This site on the SocA-like Panacea domain-containing antitoxin from Alphaproteobacteria posed a problem of mixed chemistry. Aromatic and aliphatic side chains lay among charges of both signs, so a binder had to cover greasy surface without leaving polar groups buried and unpaired. The starting design, a helical minibinder of 86 residues, approached it mainly with its first helix.

Target sequence: MTTVSSQTVANAFISLAKQRNKMLTPMQVLKLVYLAHGWTLGYTGKPLIHDKIEAWKYGPVVPALYETIRAYRSAPIPYPVPAPPDEQLSDEQSDMIRRVYNTYENMDGIQLSNLTHQQNTPWDKIYNQGTGDWAGIPDTLIKEFYQKKVAANGEEA

Starting binder sequence: PPPPASPRDEPILDFILLFLDELFGGDYDFDDLFDFVEDTEEYFASRGNDELFERIQRAKQWGKENKGFSLNDPEFREEFFRRIEQ

Predicted starting complex, target first:
């Protein structure tokens, strides 16, 4: 399974939302991409995206994706964002993204932000009450967290 | 002396404002808003970024002087964030 850019995953989420006559805000897209990466690590042991993930004040952020979408601020994203050409999601990757979308589709960006920056999350371990501000969140921490959630029957994100 | 400002400070401010702007679309009152704005002000003060601290402080003062506008008023919200961003 080959990793892809965060923008390719974002566009998959934007497409799923559009199929259901919905649009996603930048905060929703940022958090959904992180969650998809986390659950992919949990279920498969392998990363989904190759972009860095950092611990920012209100949760994990993929800075490359944020730079791509930040001009929208809180407005819904109406069209696919620029992404590297010739990246193709595998059937397994597409299925994981769909499952993540279905799990979280009714949560807004604030709810998703709150979910991903709680105590004892990978973000919390790196952010460390501010001393790890904008430090990288390693895939090993994310994997450990989501593997535990999978072992508990994956009932919660 | 406080640590020097980071080149990351503007992108982080923009991200924090994205979070706050989405909060404004919810059921938050004016006091909750200023609590978050003060938290943001203190965040950049602790980072030694006097420029961002002062921008946020001036926008906060403008918002207090214009409290006759609704927190759900899109024109007030846009102006408030513009004053922080500039």

All structures and binding outcomes here came from computational prediction, not experiment. Each variant was compared with the reference, meaning the best design up to that point. Swaps always refer to the binder.

## Glu22Val

What Glu22Val did, basically, was reduce predicted binding sharply. On the first helix, Glu22 had hydrogen-bonded to the backbone of target Gly109 and rested against Ile110, despite the like charge of Asp108 nearby. The valine variant found no reliable pose, suggesting that the hydrogen bond was worth more than relief from the repulsion.

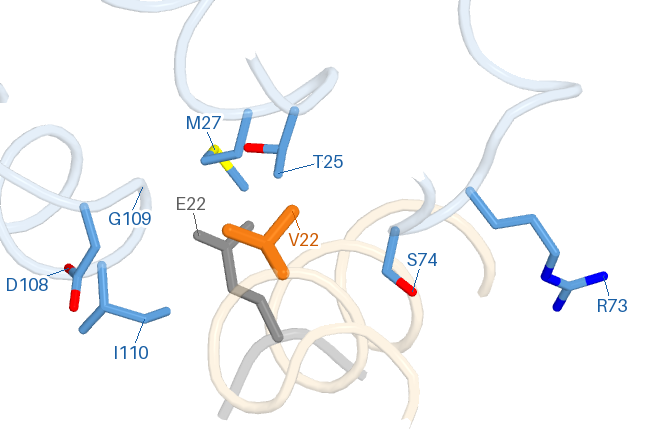
Glu22Val near target Asp108, Gly109 and Ile110, with the old side chain gray, the new one orange and target residues blue. In every panel, a dashed line is a polar contact in that particular model; the text counts only contacts that most of the models share.

## Tyr43Glu

Tyr43Glu greatly weakened predicted binding to the target. From the second helix, Tyr43 had lain against target Lys57 and hydrogen-bonded to Asp133. The variant could not be placed with confidence, plausibly because glutamate removed the ring and brought a negative charge toward Asp133.

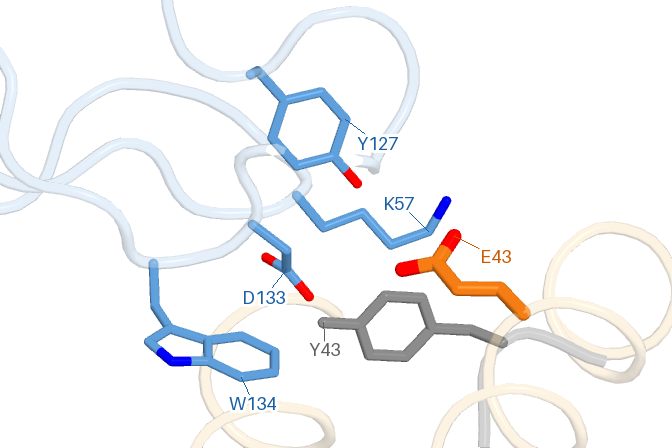
Tyr43Glu, laid onto the earlier design's pose, with target Lys57, Asp133 and Trp134.

## Asp29Thr

Asp29Thr was modeled next, and it appeared to enhance binding. Neither residue at this loop position made steady contact with the target, and binder Phe15 lost its contact with target Leu30, so the interface did not explain the gain. Thr29 was carried forward.

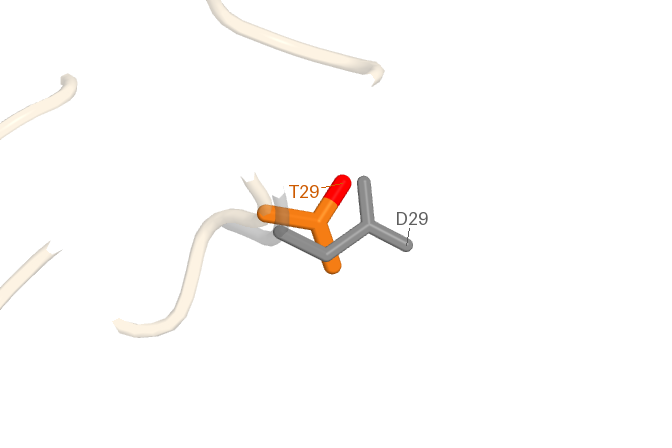
Asp29Thr, with the old binder laid onto the new pose and no target residue close enough to draw.

## Ile12Phe

With Ile12Phe, the binder outperformed the reference in the prediction. Ile12, on the first helix, had only grazed target Trp56, whereas phenylalanine reached Trp56, Lys57, Tyr58 and Trp134. The larger ring probably filled space that isoleucine had left open on this aromatic patch. It stayed in the design.

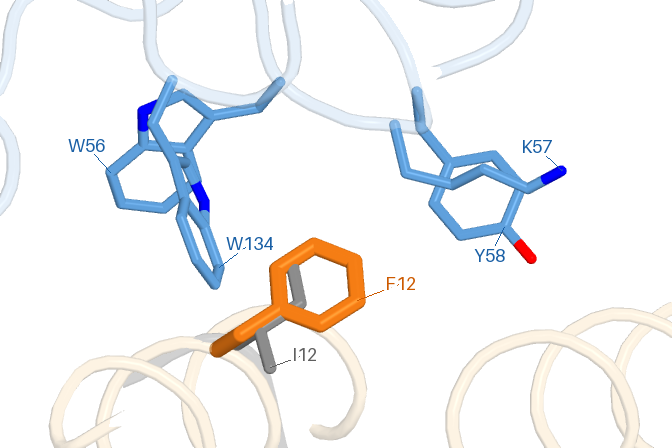
Ile12Phe beside target Trp56, Lys57, Tyr58 and Trp134.

## Positions 14, 19, 22 and 47

Together, Asp14Glu, Phe19Ser, Glu22Leu and Arg47Glu cut predicted binding severely, leaving no dependable pose. Asp14 had paired with target Arg70, and Arg47 with Asp133. Phe19 had covered target Met27, Tyr58 and Ile110, and Glu22 had hydrogen-bonded to Thr25 and Gly109. Lost hydrophobic bulk, lost hydrogen bonds and the charge reversal facing Asp133 could all have contributed.

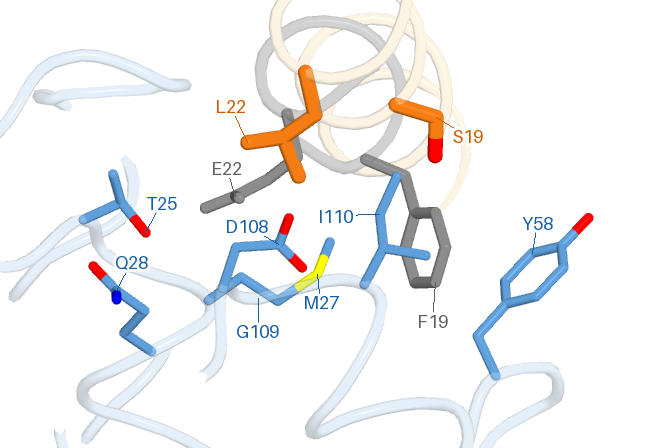
Glu22Leu and Phe19Ser with target Thr25, Met27, Tyr58, Gly109 and Ile110.

## Positions 8, 16, 22 and 36

Arg8Gln, Ile16Val, Glu22Ser and Phe36Asp weakened modeled binding by a wide margin. Gln8 lost the arginine's salt bridge to target Glu54, and Ser22 made none of the glutamate's hydrogen bonds. Val16 and Asp36 scarcely reached target Tyr58, which also lost contact with binder Phe12 and its hydrogen bond to Asp39. Stripping that tyrosine of partners was probably part of the cost.

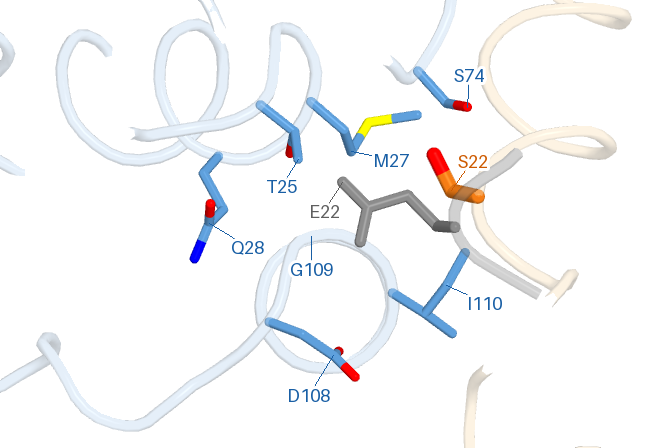
Glu22Ser near target Thr25, Asp108, Gly109 and Ile110.

## Phe15Tyr

Phe15Tyr, modeled alone, appeared to impair binding badly. Phe15 had sat mid-helix among target Met27, Trp56, Val61 and Tyr66, and the variant gave no trustworthy pose. A buried hydroxyl needs room and a partner, and in this sequence it may have lacked one or both.

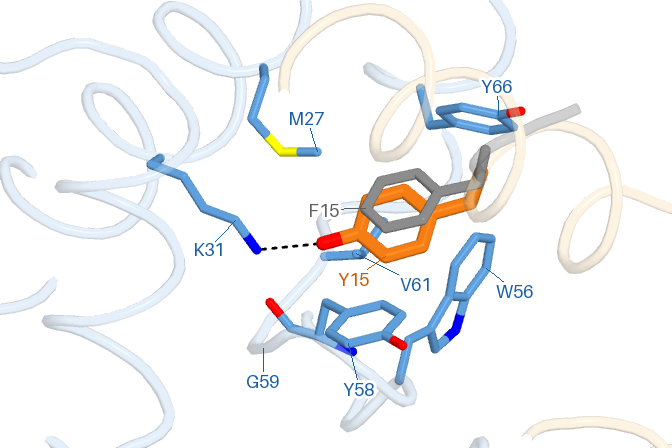
Phe15Tyr among target Met27, Lys31, Trp56, Val61 and Tyr66.

## Positions 18, 22, 23 and 43

With Leu18Met, Glu22Asp, Leu23Thr and Tyr43Phe, the binder was predicted to fall far short of the reference. Leu18 had touched target Pro26, Tyr66 and Arg73, Leu23 had touched Ile110, and Glu22 and Tyr43 had supplied hydrogen bonds. Phenylalanine could not replace the tyrosine's bond to target Asp133, but without a convincing pose, no single swap could be blamed.

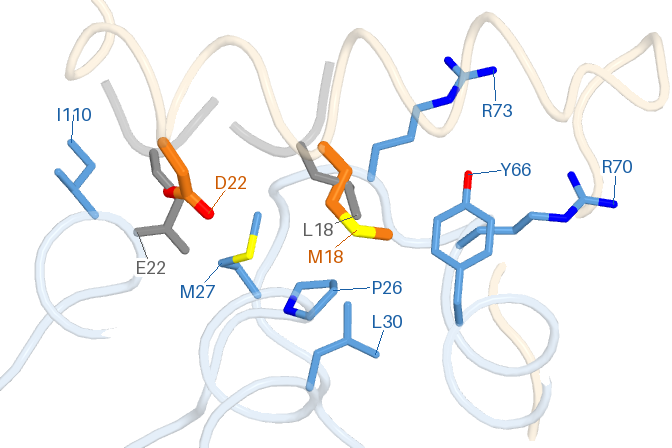
Leu18Met and Glu22Asp with target Pro26, Met27, Tyr66, Arg73 and Ile110.

## Positions 11, 15, 16 and 19

The net effect of Pro11Ile, Phe15Tyr, Ile16Val and Phe19Leu was to boost predicted binding. Ile11 kept the backbone hydrogen bond to target Tyr66 and added side-chain contact with Trp56, Tyr66 and Trp134. Tyr15 held the phenylalanine's contacts and hydrogen-bonded to target Lys31. Leu19 still covered target Met27, Tyr58 and Ile110, while Val16 drew back from Tyr58. Binder Thr40 gained hydrogen bonding to that tyrosine, although Arg8 and Arg47 lost their salt bridges.

Since Tyr15 had fared poorly alone, its surroundings evidently mattered. The smaller neighbors or the replaced proline may have let the helix settle so that the hydroxyl found its partner. All four swaps were kept.

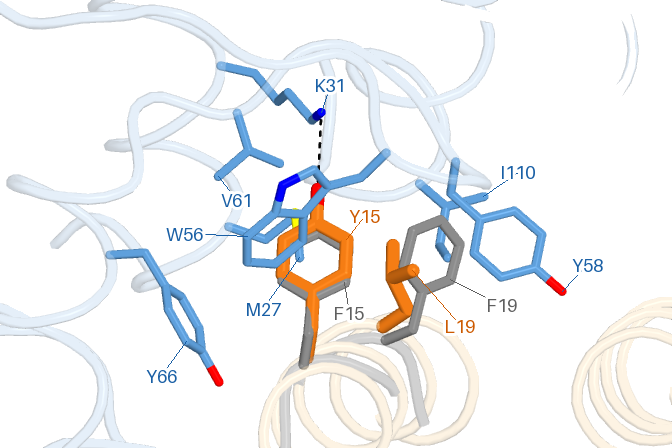
Phe15Tyr and Phe19Leu with target Met27, Lys31, Trp56, Tyr58, Tyr66 and Ile110.

## Positions 21, 22 and 84

Asp21Ala, Glu22Asp and Ile84Leu strengthened computed binding. Ala21 still touched target Ser74 but gave up the hydrogen bond to its backbone. The shorter Asp22 withdrew from target Met27 and Ile110 while keeping the hydrogen bonds to Thr25 and Gly109. Position 84, on the fourth helix, made no steady target contact either way. The contacts showed what was tolerated without explaining the gain, and this variant became the reference.

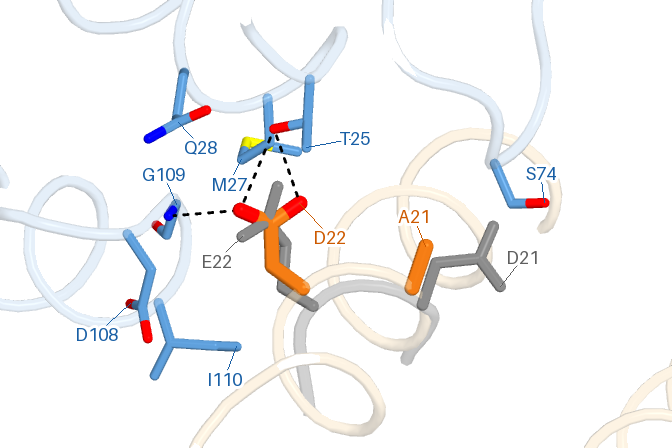
Glu22Asp and Asp21Ala near target Thr25, Ser74, Asp108 and Gly109.

## Positions 15, 19, 22 and 43

Modeled as a set, Tyr15Trp, Leu19Arg, Asp22His and Tyr43Gln appeared to impair binding heavily. Trp15 gained contact with target Tyr58 but lost the hydrogen bonds to Lys31 and Tyr66. Arg19 traded contact with target Ile110 for a hydrogen bond to Ser113, putting a charge on a greasy patch. His22 lost the bond to target Gly109, and Gln43 those to Asp133 and Trp134. The new contacts apparently could not make up for these losses.

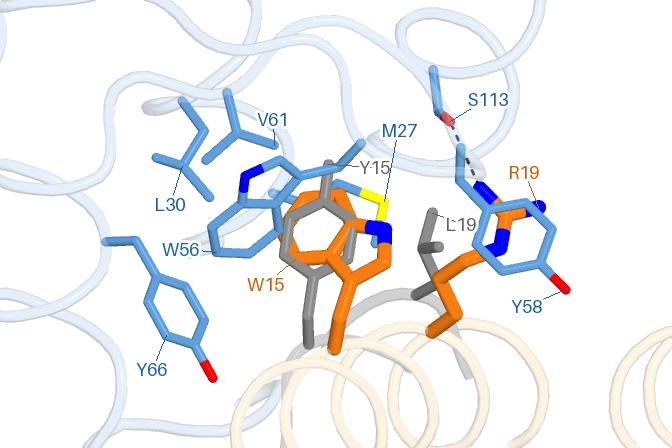
Tyr15Trp and Leu19Arg with target Met27, Trp56, Tyr58, Tyr66 and Ser113.

## Positions 12, 22 and 85

Carrying Phe12Arg, Asp22Arg and Glu85Asp, the binder ranked far below the reference in predicted binding and had no secure pose. Arg12 replaced a ring lying against target Lys57 and Tyr58 with a charge that the lysine might repel. Arg22 might have seemed a match for target Asp108, but it removed the carboxylate bonded to Thr25 and Gly109. Asp85 shortened the side chain that had paired with target Arg73.

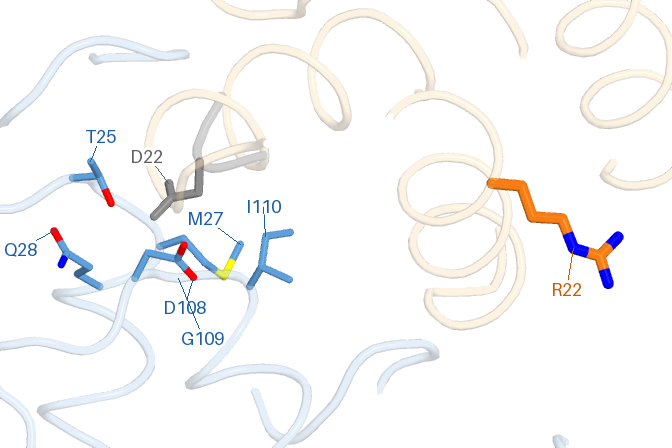
Asp22Arg, laid onto the earlier design's pose, with target Thr25, Asp108 and Gly109.

## Asp39Ser

Asp39Ser basically left predicted binding as it was. On the second helix, Asp39 had formed a salt bridge with target Lys57 and a hydrogen bond with Tyr58. Serine hydrogen-bonded to both, so a small polar group seemed sufficient without the charge. The reference kept Asp39.

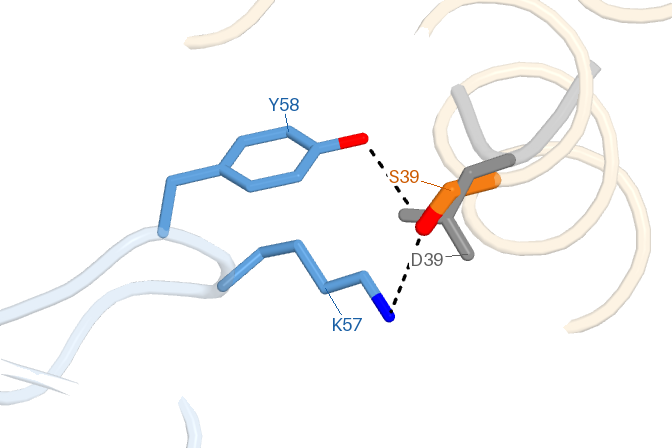
Asp39Ser beside target Lys57 and Tyr58.

## Positions 14, 18, 28 and 39

Asp14Glu, Leu18Glu, Tyr28Phe and Asp39Phe weakened predicted binding drastically. Glu14 preserved the salt bridge to target Arg70. Glu18 hydrogen-bonded to target Tyr66 but lost Pro26, placing a charge where leucine had fitted. In the binder's loop, Phe28 lost the hydrogen bond to target Asp108, while Phe39 gave up the polar links to Lys57 and Tyr58. The last three swaps looked the likelier causes.

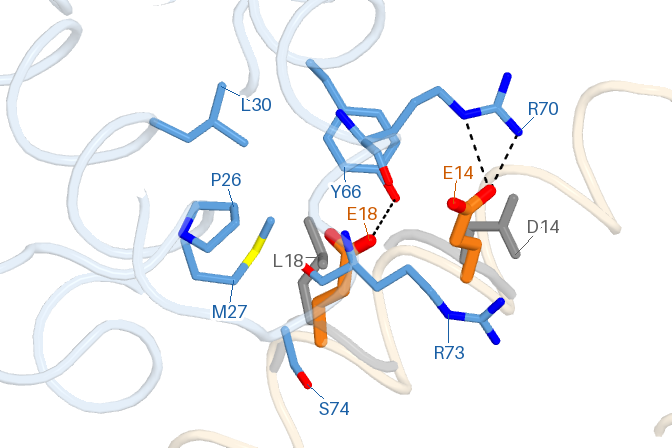
Leu18Glu and Asp14Glu with target Pro26, Tyr66, Arg70 and Arg73.

## Positions 8, 25 and 54

When Arg8Lys, Gly25Ala and Glu54Arg were modeled, binding appeared essentially unaffected. Lys8 leaned on target Trp134 as arginine had, and binder positions 25 and 54 stayed without steady target contact. Binder Phe12 picked up a contact with Trp134 to no evident benefit, and the swaps were not kept.

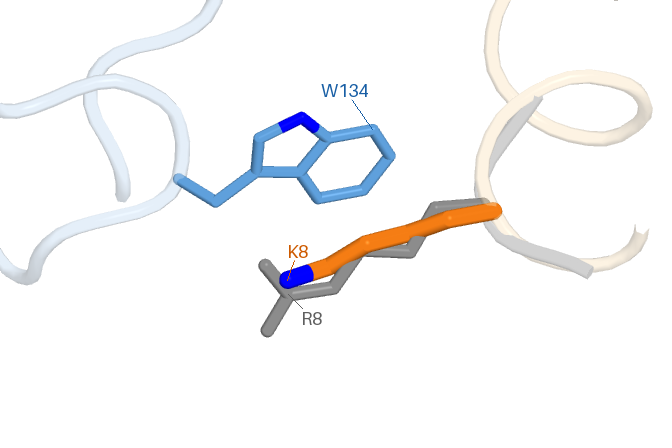
Arg8Lys beside target Trp134.

## Positions 19, 21, 22 and 85

With Leu19Ile, Ala21Thr, Asp22Glu and Glu85Ser, the binder was predicted to underperform the reference. Thr21 still touched target Ser74, and Glu22 kept the hydrogen bonds while regaining Met27 and Ile110. However, Ile19 no longer reached target Ile110, Ser85 lost the salt bridge to Arg73, and binder Tyr15 lost contact with Leu30. Those losses may have accounted for the decline.

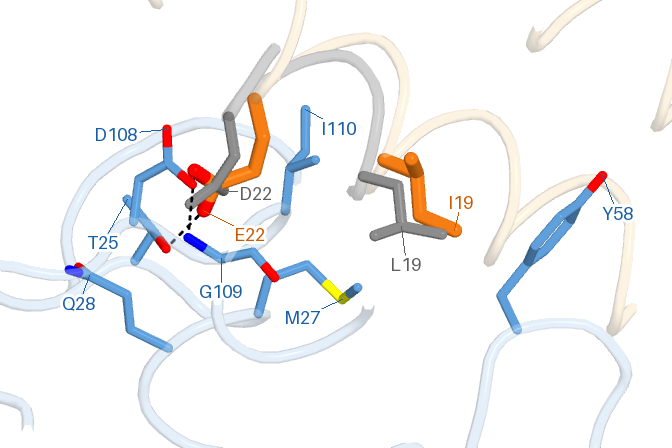
Asp22Glu and Leu19Ile with target Thr25, Met27, Tyr58, Gly109 and Ile110.

## Asp14Glu

Asp14Glu did essentially nothing to predicted binding, and Asp14 stayed. Either acid formed the salt bridge with target Arg70, so length seemed unimportant here. This swap was therefore unlikely to have driven the decline of the earlier variants that included it.

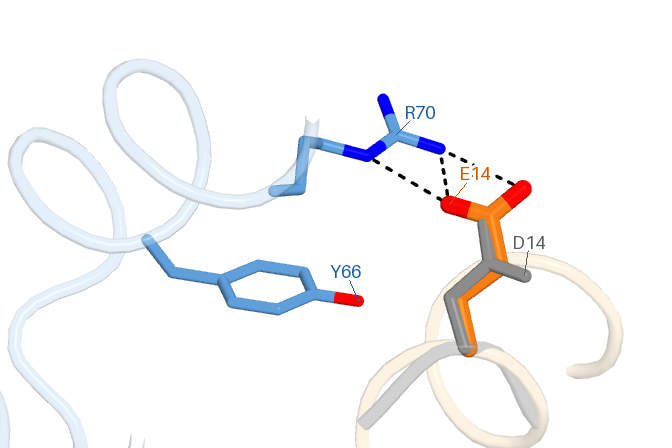
Asp14Glu beside target Tyr66 and Arg70.

## What the predictions favored

The best design carried Pro11Ile, Ile12Phe, Phe15Tyr, Ile16Val, Phe19Leu, Asp21Ala, Glu22Asp, Asp29Thr and Ile84Leu. It was predicted to bind far better than the starting design, with a confidently modeled interface.

Final binder sequence: PPPPASPRDEIFLDYVLLLLADLFGGDYTFDDLFDFVEDTEEYFASRGNDELFERIQRAKQWGKENKGFSLNDPEFREEFFRRLEQ

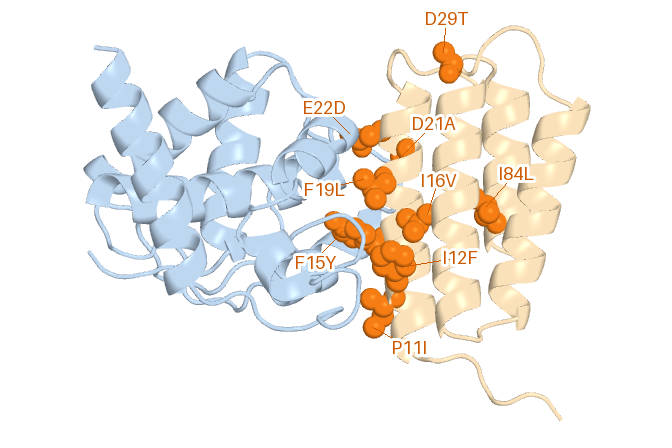
The whole final complex, with the target pale blue, the binder pale orange and side chains that differ from the start as orange spheres.

The predictions favored a hydrophobic face on the binder's first helix, with Ile11, Phe12, Leu18, Leu19 and Leu23 covering the target's surface around Met27, Trp56, Tyr58, Tyr66 and Ile110. At its center, position 15 suited an aromatic ring, with tyrosine reaching target Lys31 only when its neighbors changed too.

Around that face, the models favored an acid at binder position 22 for target Thr25 and the Gly109 backbone, even with Asp108 close by. The best design also used Tyr43 for target Asp133 and Trp134, Tyr28 for Asp108, and Glu85 for Arg73. Either acid served at binder position 14, and aspartate or serine at 39.

The clearest things to avoid were valine at 22, glutamate at 43, and tyrosine at 15 without the neighboring swaps. Charged or small polar residues at 12, 18 or 19 also looked unfavorable, though they were only tested alongside other changes.